# A minibinder at the surface of a bacterial HIT family protein

The starting design was a helical minibinder of 63 residues, which laid its first two helices and their connecting loop against a bacterial HIT family protein.

Target sequence: MNDCIFCRIASGSVDPDLTVYEDAHVFIQISLHQKTGNRGHLLVIPKQHVANLFESPDELDAPLFSAIRRASTAVKKAFAADGIQIRQNNEAAAGQDVFHLHFHVIPRYHEDAFDRSHYELVPEEDRRNLADRINGHIH

Starting binder sequence: SSEKERLEVYVQLIIMAIHTTRNEGYSKADAEGFVRNALKVEPSLNQPEIREKLQEQIDRIYQ

Folding the sequences together gives this model.
């Protein structure tokens, strides 16, 4: 809980300047690392600390799905994406690395280079520009 | 201390990105390149202690 980075962000004890949407149940962040050809990569994160899908209480089902749709719709419109990829991993064998449930929402384009591109840290100015574009579509 | 907290958050999120790089099948060299890029983009992270910690995490994750 206090060692979980997403819990610390959810409680307001740290502010990485990445949040583009927040309600009673969830927050949506700009991912700090993204691929250059697929900017607009968001994370949808419940405020409650649950490790994975299996530990998620039924009460989060509707808020999480609604937030995933909201993020996906906003990104598709803001970045003129041809498609949206959603990824979520459960447990270490499936590649989970932070044990607080989170969903990646990634804009995709026909014949994009996503699978052969490298992740980069997104500069602060670019994060502000991404946030401005997303905010026009996420409310 | 606000700057220290900000750097700690960035380090944690970079470690998460190193895991993502590993999980998507990128090489250890790709993860090291990501970290080099991050230190250029956010120069306040470019301190000996942070560089050592991030390299230790790469070594551990790719072990």
């Amino acid at each position: 809980m206090n060692d979980c980075i997403f819990c610390r962000i959810a409680s307001g004890s740290v502010d990485p300047d990445l949040t583009v949407y927040e309600d009673a149940h969830v927050f949506i962040q700009i991912s700090l690392h993204q691929k250059t050809g697929n900017r607009g990569h968001l994370l949808v994160i419940p405020k409650q600390h649950v490790a994975n899908l299996f530990e998620s209480p039924d009460e989060l089902d509707a808020p999480l799905f609604s937030a995933i749709r909201r993020a996906s719709t906003a990104v598709k419109k803001a970045f003129a994406a041809d498609g949206i990829q959603i990824r979520q991993n459960n447990e270490a064998a499936a590649g989970q690395d932070v044990f607080h449930l989170h969903f990646h929402v990634i804009p995709r384009y026909h014949e994009d280079a996503f699978d052969r591109s490298h992740y980069e840290l997104v500069p602060e100015e670019d994060r502000r520009n991404l946030a401005d574009r997303i905010n026009g579509h996420i409310h | 201390s606000s700057e220290k907290e900000r750097l700690e958050v960035y380090v944690q999120l970079i470690i998460m990105a190193i895991h993502t790089t590993r999980n998507e099948g990128y090489s250890k060299a790709d993860a090291e390149g990501f970290v080099r890029n991050a230190l250029k983009v956010e120069p306040s992270l470019n301190q000996p202690e942070i560089r050592e910690k991030l390299q230790e995490q790469i070594d551990r994750i790719y072990q």

Helix 1 ran from a hydrophobic patch around target I5, F6 and L32 to the basic target residues K35 and R87. The loop and helix 2 followed the target segment from S117 to P123. All structures and outcomes described here came from computation, not from experiment. Each step mutated the best design so far, termed the baseline.

## The two contact helices

The first step, N37->K/V41->F, altered helix 2. Binder N37 had touched target E120 and hydrogen-bonded to the L121 backbone, while V41 rested on target L121 and P123. In the model, the pair left the binder far worse at binding. No reliable pose emerged, so contacts could not explain the loss.

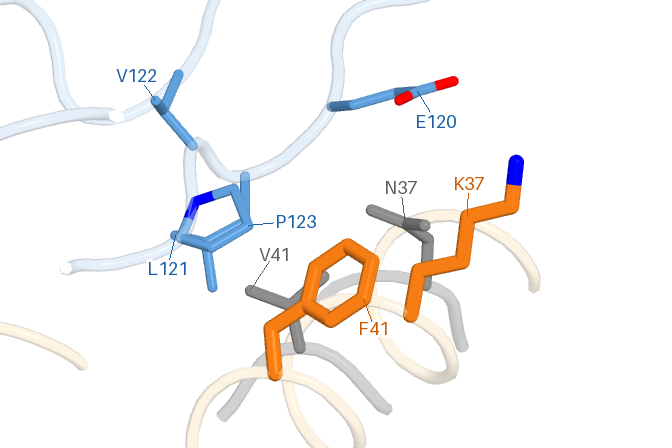
V41->F and N37->K near target E120 to P123, with old side chains gray, new ones orange and target residues blue. Dashes in these pictures mark polar contacts in a single prediction; some don't hold up in repeat predictions, and the text doesn't count them.

V9->M/Y10->F/M16->Q/E24->Y spanned helix 1. V9 had touched target I5, V14 and P16; Y10, target L32 and R127; and M16, target F6 and V98. E24 had formed salt bridges with target K35 and R87. Predicted binding deteriorated sharply, and the binder could not be placed with confidence. Removing the acid may have contributed, but no mutation was isolated.

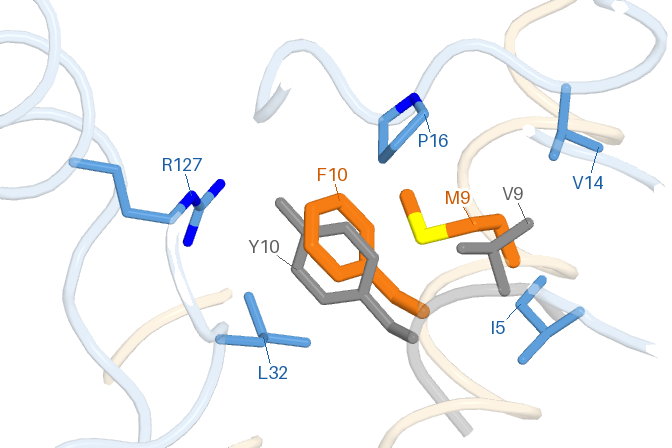
V9->M and Y10->F with target I5, V14, P16, L32 and R127.

D30->N/V41->M changed an aspartate lying against target H118 and the valine on target L121 and P123. The computed verdict was a greatly impaired binder. N30 only grazed target H118, and M41 held target P123 but not L121. Either the lost charge or the longer side chain could have unsettled helix 2.

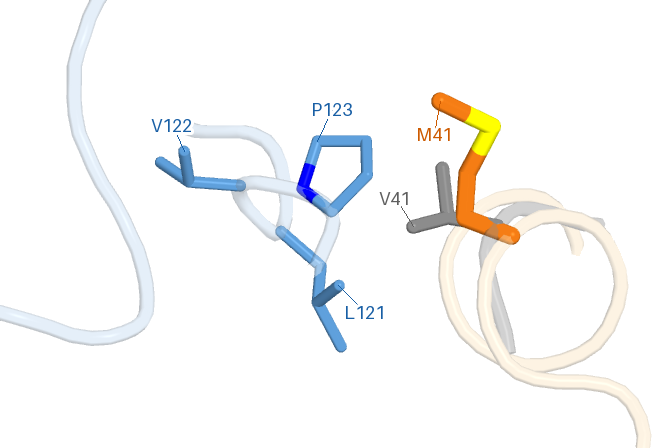
V41->M beside target L121, V122 and P123.

## Helix 1 and the connecting loop

In T20->N/N23->Y/Y26->E/F34->I, T20 had touched target Y119, and N23 had hydrogen-bonded to the target G95 backbone. Y26 had bonded to target K35 and the D115 and S117 backbone, while F34 lay against target H33 and Y119 to L121. The model indicated that adopting the set would bring a large loss of binding. N20 gained a hydrogen bond to target R87, but Y23 lost its backbone bond, E26 reached only target H118, and I34 only target Y119. Removing two well-embedded rings plausibly outweighed the new contacts.

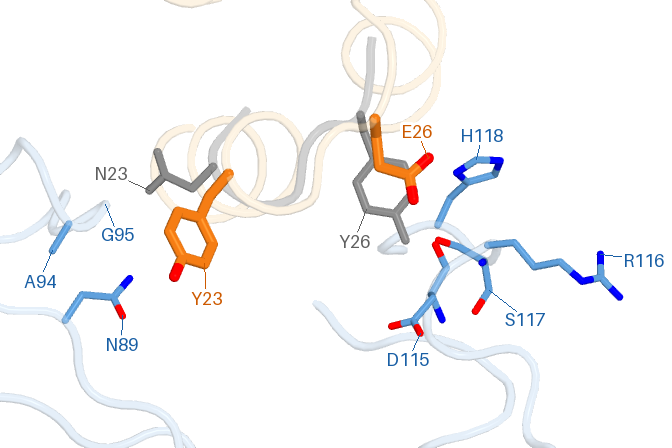
Y26->E and N23->Y with target N89, A94, G95 and D115 to H118.

M16->N/H19->R replaced the methionine on target F6 and V98 and the histidine against target D97. In the model, this appeared to leave the binder worse at binding. N16 kept only target V98, and R19 touched target D97 without forming a salt bridge. A short polar amide probably suited this hydrophobic surface less well than methionine.

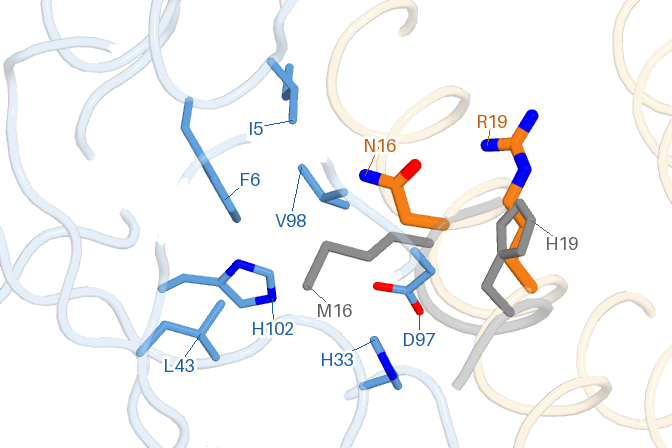
M16->N and H19->R among target F6, D97, V98 and H102.

L13->F enlarged a leucine that had rested on target L32. Predicted binding improved, and the variant became the baseline. F13 kept that contact, added target I5, F6 and I9, and made a backbone hydrogen bond to target H33. The ring seemed to fill hydrophobic space beyond the reach of leucine.

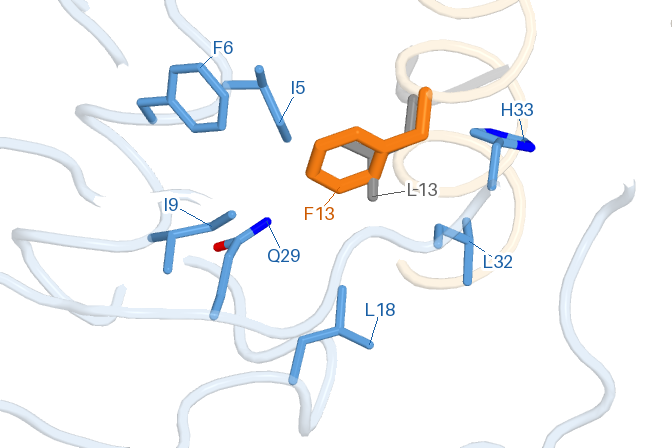
L13->F among target I5, F6, I9, L32 and H33.

T20->M/Y26->F exchanged the threonine on target Y119 and the tyrosine bonded to target K35, D115 and S117. The calculation returned an improved binder, and both mutations were carried forward. M20 reached target H104 as well as Y119, and F26 lay along target R116 to H118. Added nonpolar contact may have compensated for the lost hydrogen bonds, although neither mutation was tested alone.

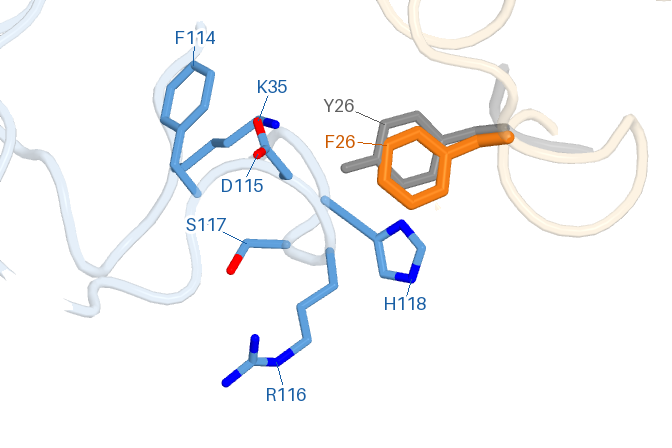
Y26->F beside target K35 and F114 to H118.

## Around target H33 and Y119

T21->N altered a residue that had scarcely reached target Y119. On this baseline, the predicted result was a loss of binding. N21 settled against target Y119 and bonded to its backbone, but binder I14, N23 and E24 lost hydrogen bonds to target H33, G95 and Y119, respectively. The local gain apparently came at a cost along the helix.

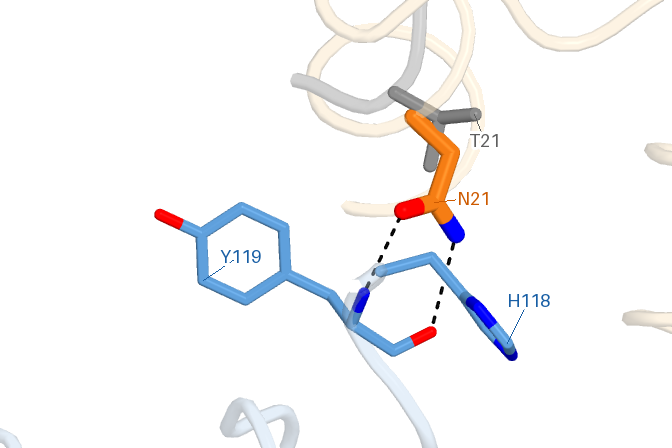
T21->N beside target H118 and Y119.

F34->K put a charge in place of the ring lying on target H33, Y119 and E120. The modelled binder became far worse at binding. K34 formed a salt bridge with target E120 but left H33, which suggested that an ion pair could not replace aromatic packing here.

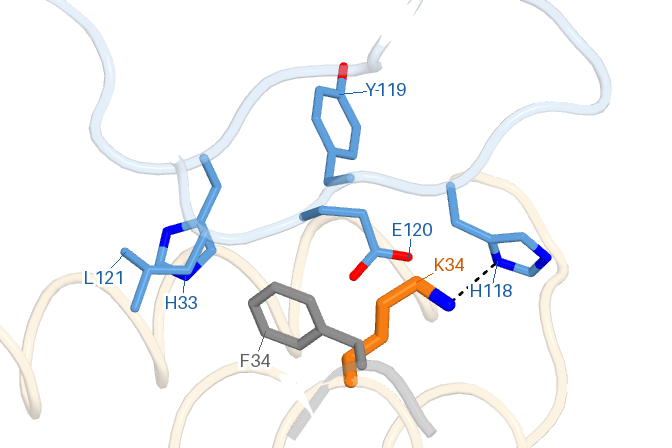
F34->K with target H33 and H118 to L121.

S2->T/Y10->M/A17->G/T21->N revisited position 21 in different company. S2 had no stable contact, Y10 touched target L32 and bonded to R127, A17 rested on target H33, and T21 grazed target Y119. Computed binding improved, and all four mutations entered the baseline. M10 kept target L32, G17 hardly met target H33, and N21 again bonded to the target Y119 backbone. Binder M16, M20 and E24 gained packing against target F6, H33 and K35, respectively. Because T21->N alone had been unfavorable, its companions presumably accommodated or outweighed it.

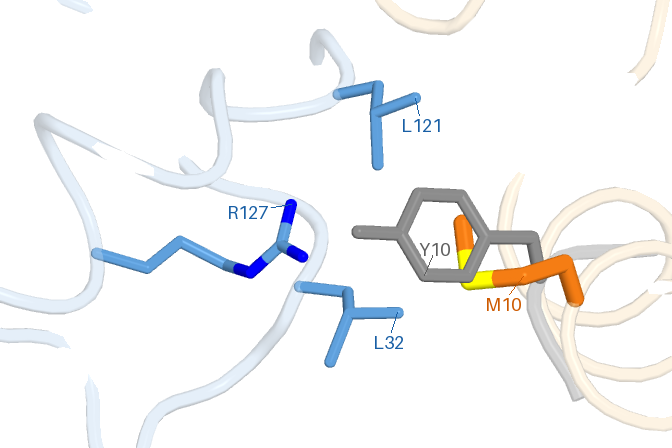
Y10->M with target L32, L121 and R127.

## The basic patch and its surroundings

E24->L removed the acid that paired with target K35 and R87 and leaned on Y119. The predicted verdict was a severely impaired binder. L24 retained only target Y119, pointing to the lost salt bridges as the likely cause.

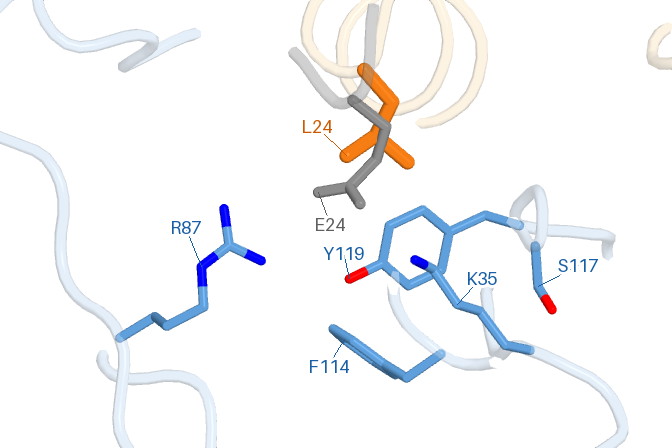
E24->L among target K35, R87, F114, S117 and Y119.

M20->H/F26->M replaced the methionine on target H33 and Y119 and the ring on target S117 and H118. Were the binder to adopt both, a large loss of binding would be expected. H20 bonded to target D97 but left H33, and M26 kept only target H118. Binder M16, N23 and E24 also lost packing, suggesting a disturbance along helix 1.

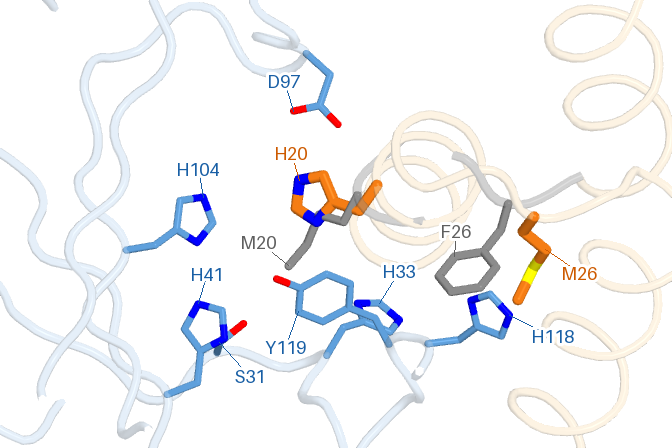
M20->H and F26->M with target H33, D97, H104, H118 and Y119.

## Along the target loop from S117 to L121

N37->D changed a residue that, in this baseline, no longer held a persistent target contact. In the model, it left binding no better or worse and was not retained. D37 also found no partner, which probably explained the tolerance.

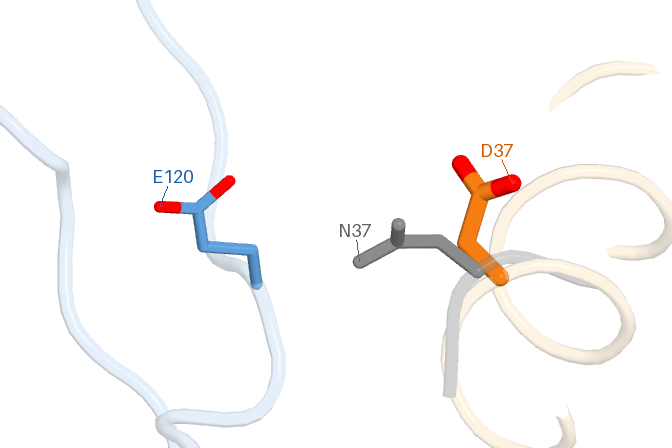
N37->D near target E120.

F26->L substituted the ring resting on target S117 and H118. Predicted binding remained comparable, and the baseline kept F26. L26 touched only target H118, so an aromatic ring seemed dispensable. Since M26 had kept the same contact, this hinted that histidine was the costlier half of M20->H/F26->M.

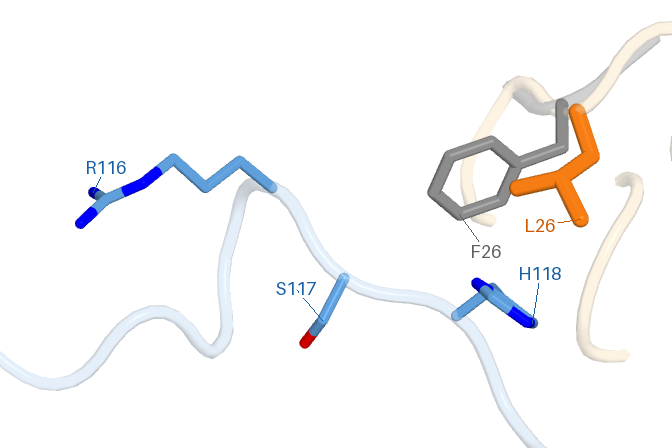
F26->L beside target R116, S117 and H118.

M20->I/F34->Y altered two residues that both touched target H33 and Y119, with F34 also meeting target E120. The computation judged this a greatly impaired binder. I20 kept both partners, whereas Y34 hydrogen-bonded to target H33 and left Y119. Binder M10, Q12 and M16 lost target L32, I5 and F6, respectively. Either the branched side chain or the added hydroxyl may have shifted the binder.

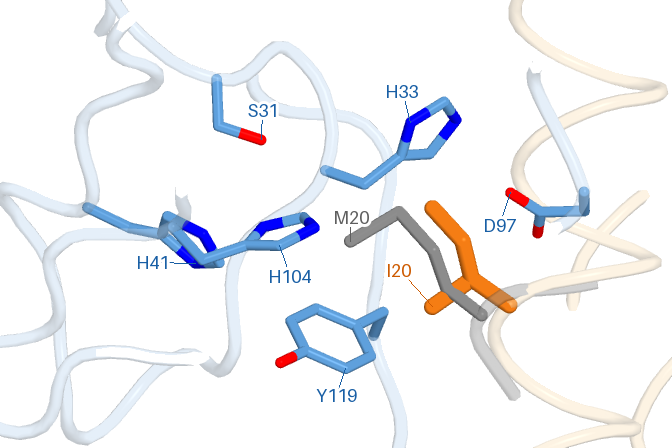
M20->I among target S31, H33, H41, D97, H104 and Y119.

I14->V/E24->D/N37->D/K53->I shortened the isoleucine on target L121 and the glutamate paired with target K35 and R87; binder N37 and K53 had no lasting contacts. The model indicated that adopting the set would leave binding essentially unchanged, and the baseline stood. V14 merely brushed target H33, while D24 still paired with target K35. Set against E24->L, this suggested that charge mattered more than length.

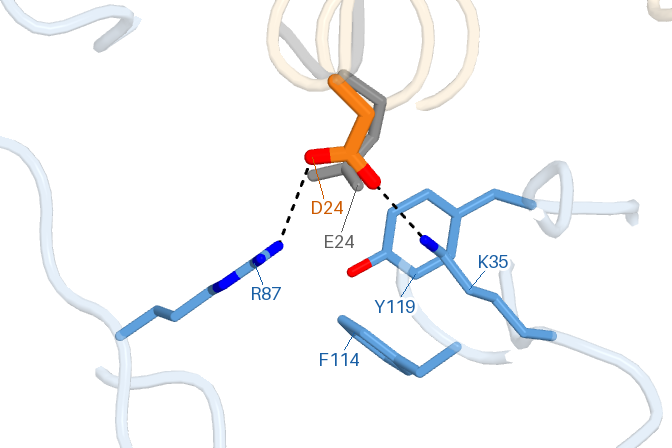
E24->D with target K35, R87, F114 and Y119.

## The resulting interface

The best design combined S2->T/Y10->M/L13->F/A17->G/T20->M/T21->N/Y26->F. It was predicted to bind far better than the starting design, with a confidently modelled interface.

Final binder sequence: STEKERLEVMVQFIIMGIHMNRNEGFSKADAEGFVRNALKVEPSLNQPEIREKLQEQIDRIYQ

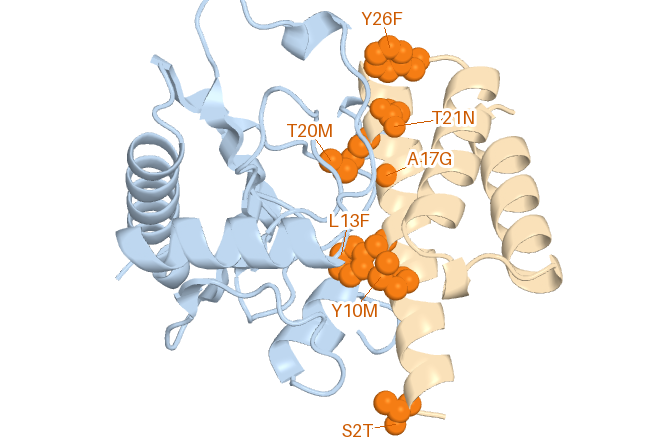
The final complex, with the target pale blue, the binder pale orange and side chains differing from the start as orange spheres.

The predictions favored a hydrophobic binder face with an acidic anchor. Single mutations gave the clearest evidence: phenylalanine at binder position 13 for the target patch of I5, F6, I9 and L32, phenylalanine at 34 against target H33 and Y119, and an acid at 24 facing target K35 and R87. Combined mutations gave weaker support to methionine at binder positions 16 and 20, aspartate at 30 and valine at 41. Position 26 accepted phenylalanine or leucine, and 37 accepted asparagine or aspartate.

The predictions disfavored removing the charge at 24 or placing lysine at 34, and variants carrying polar residues at 16 or larger ones at 41 also fared poorly. New hydrogen bonds and salt bridges did not by themselves improve predicted binding, and were best judged alongside the contacts lost elsewhere on the interface.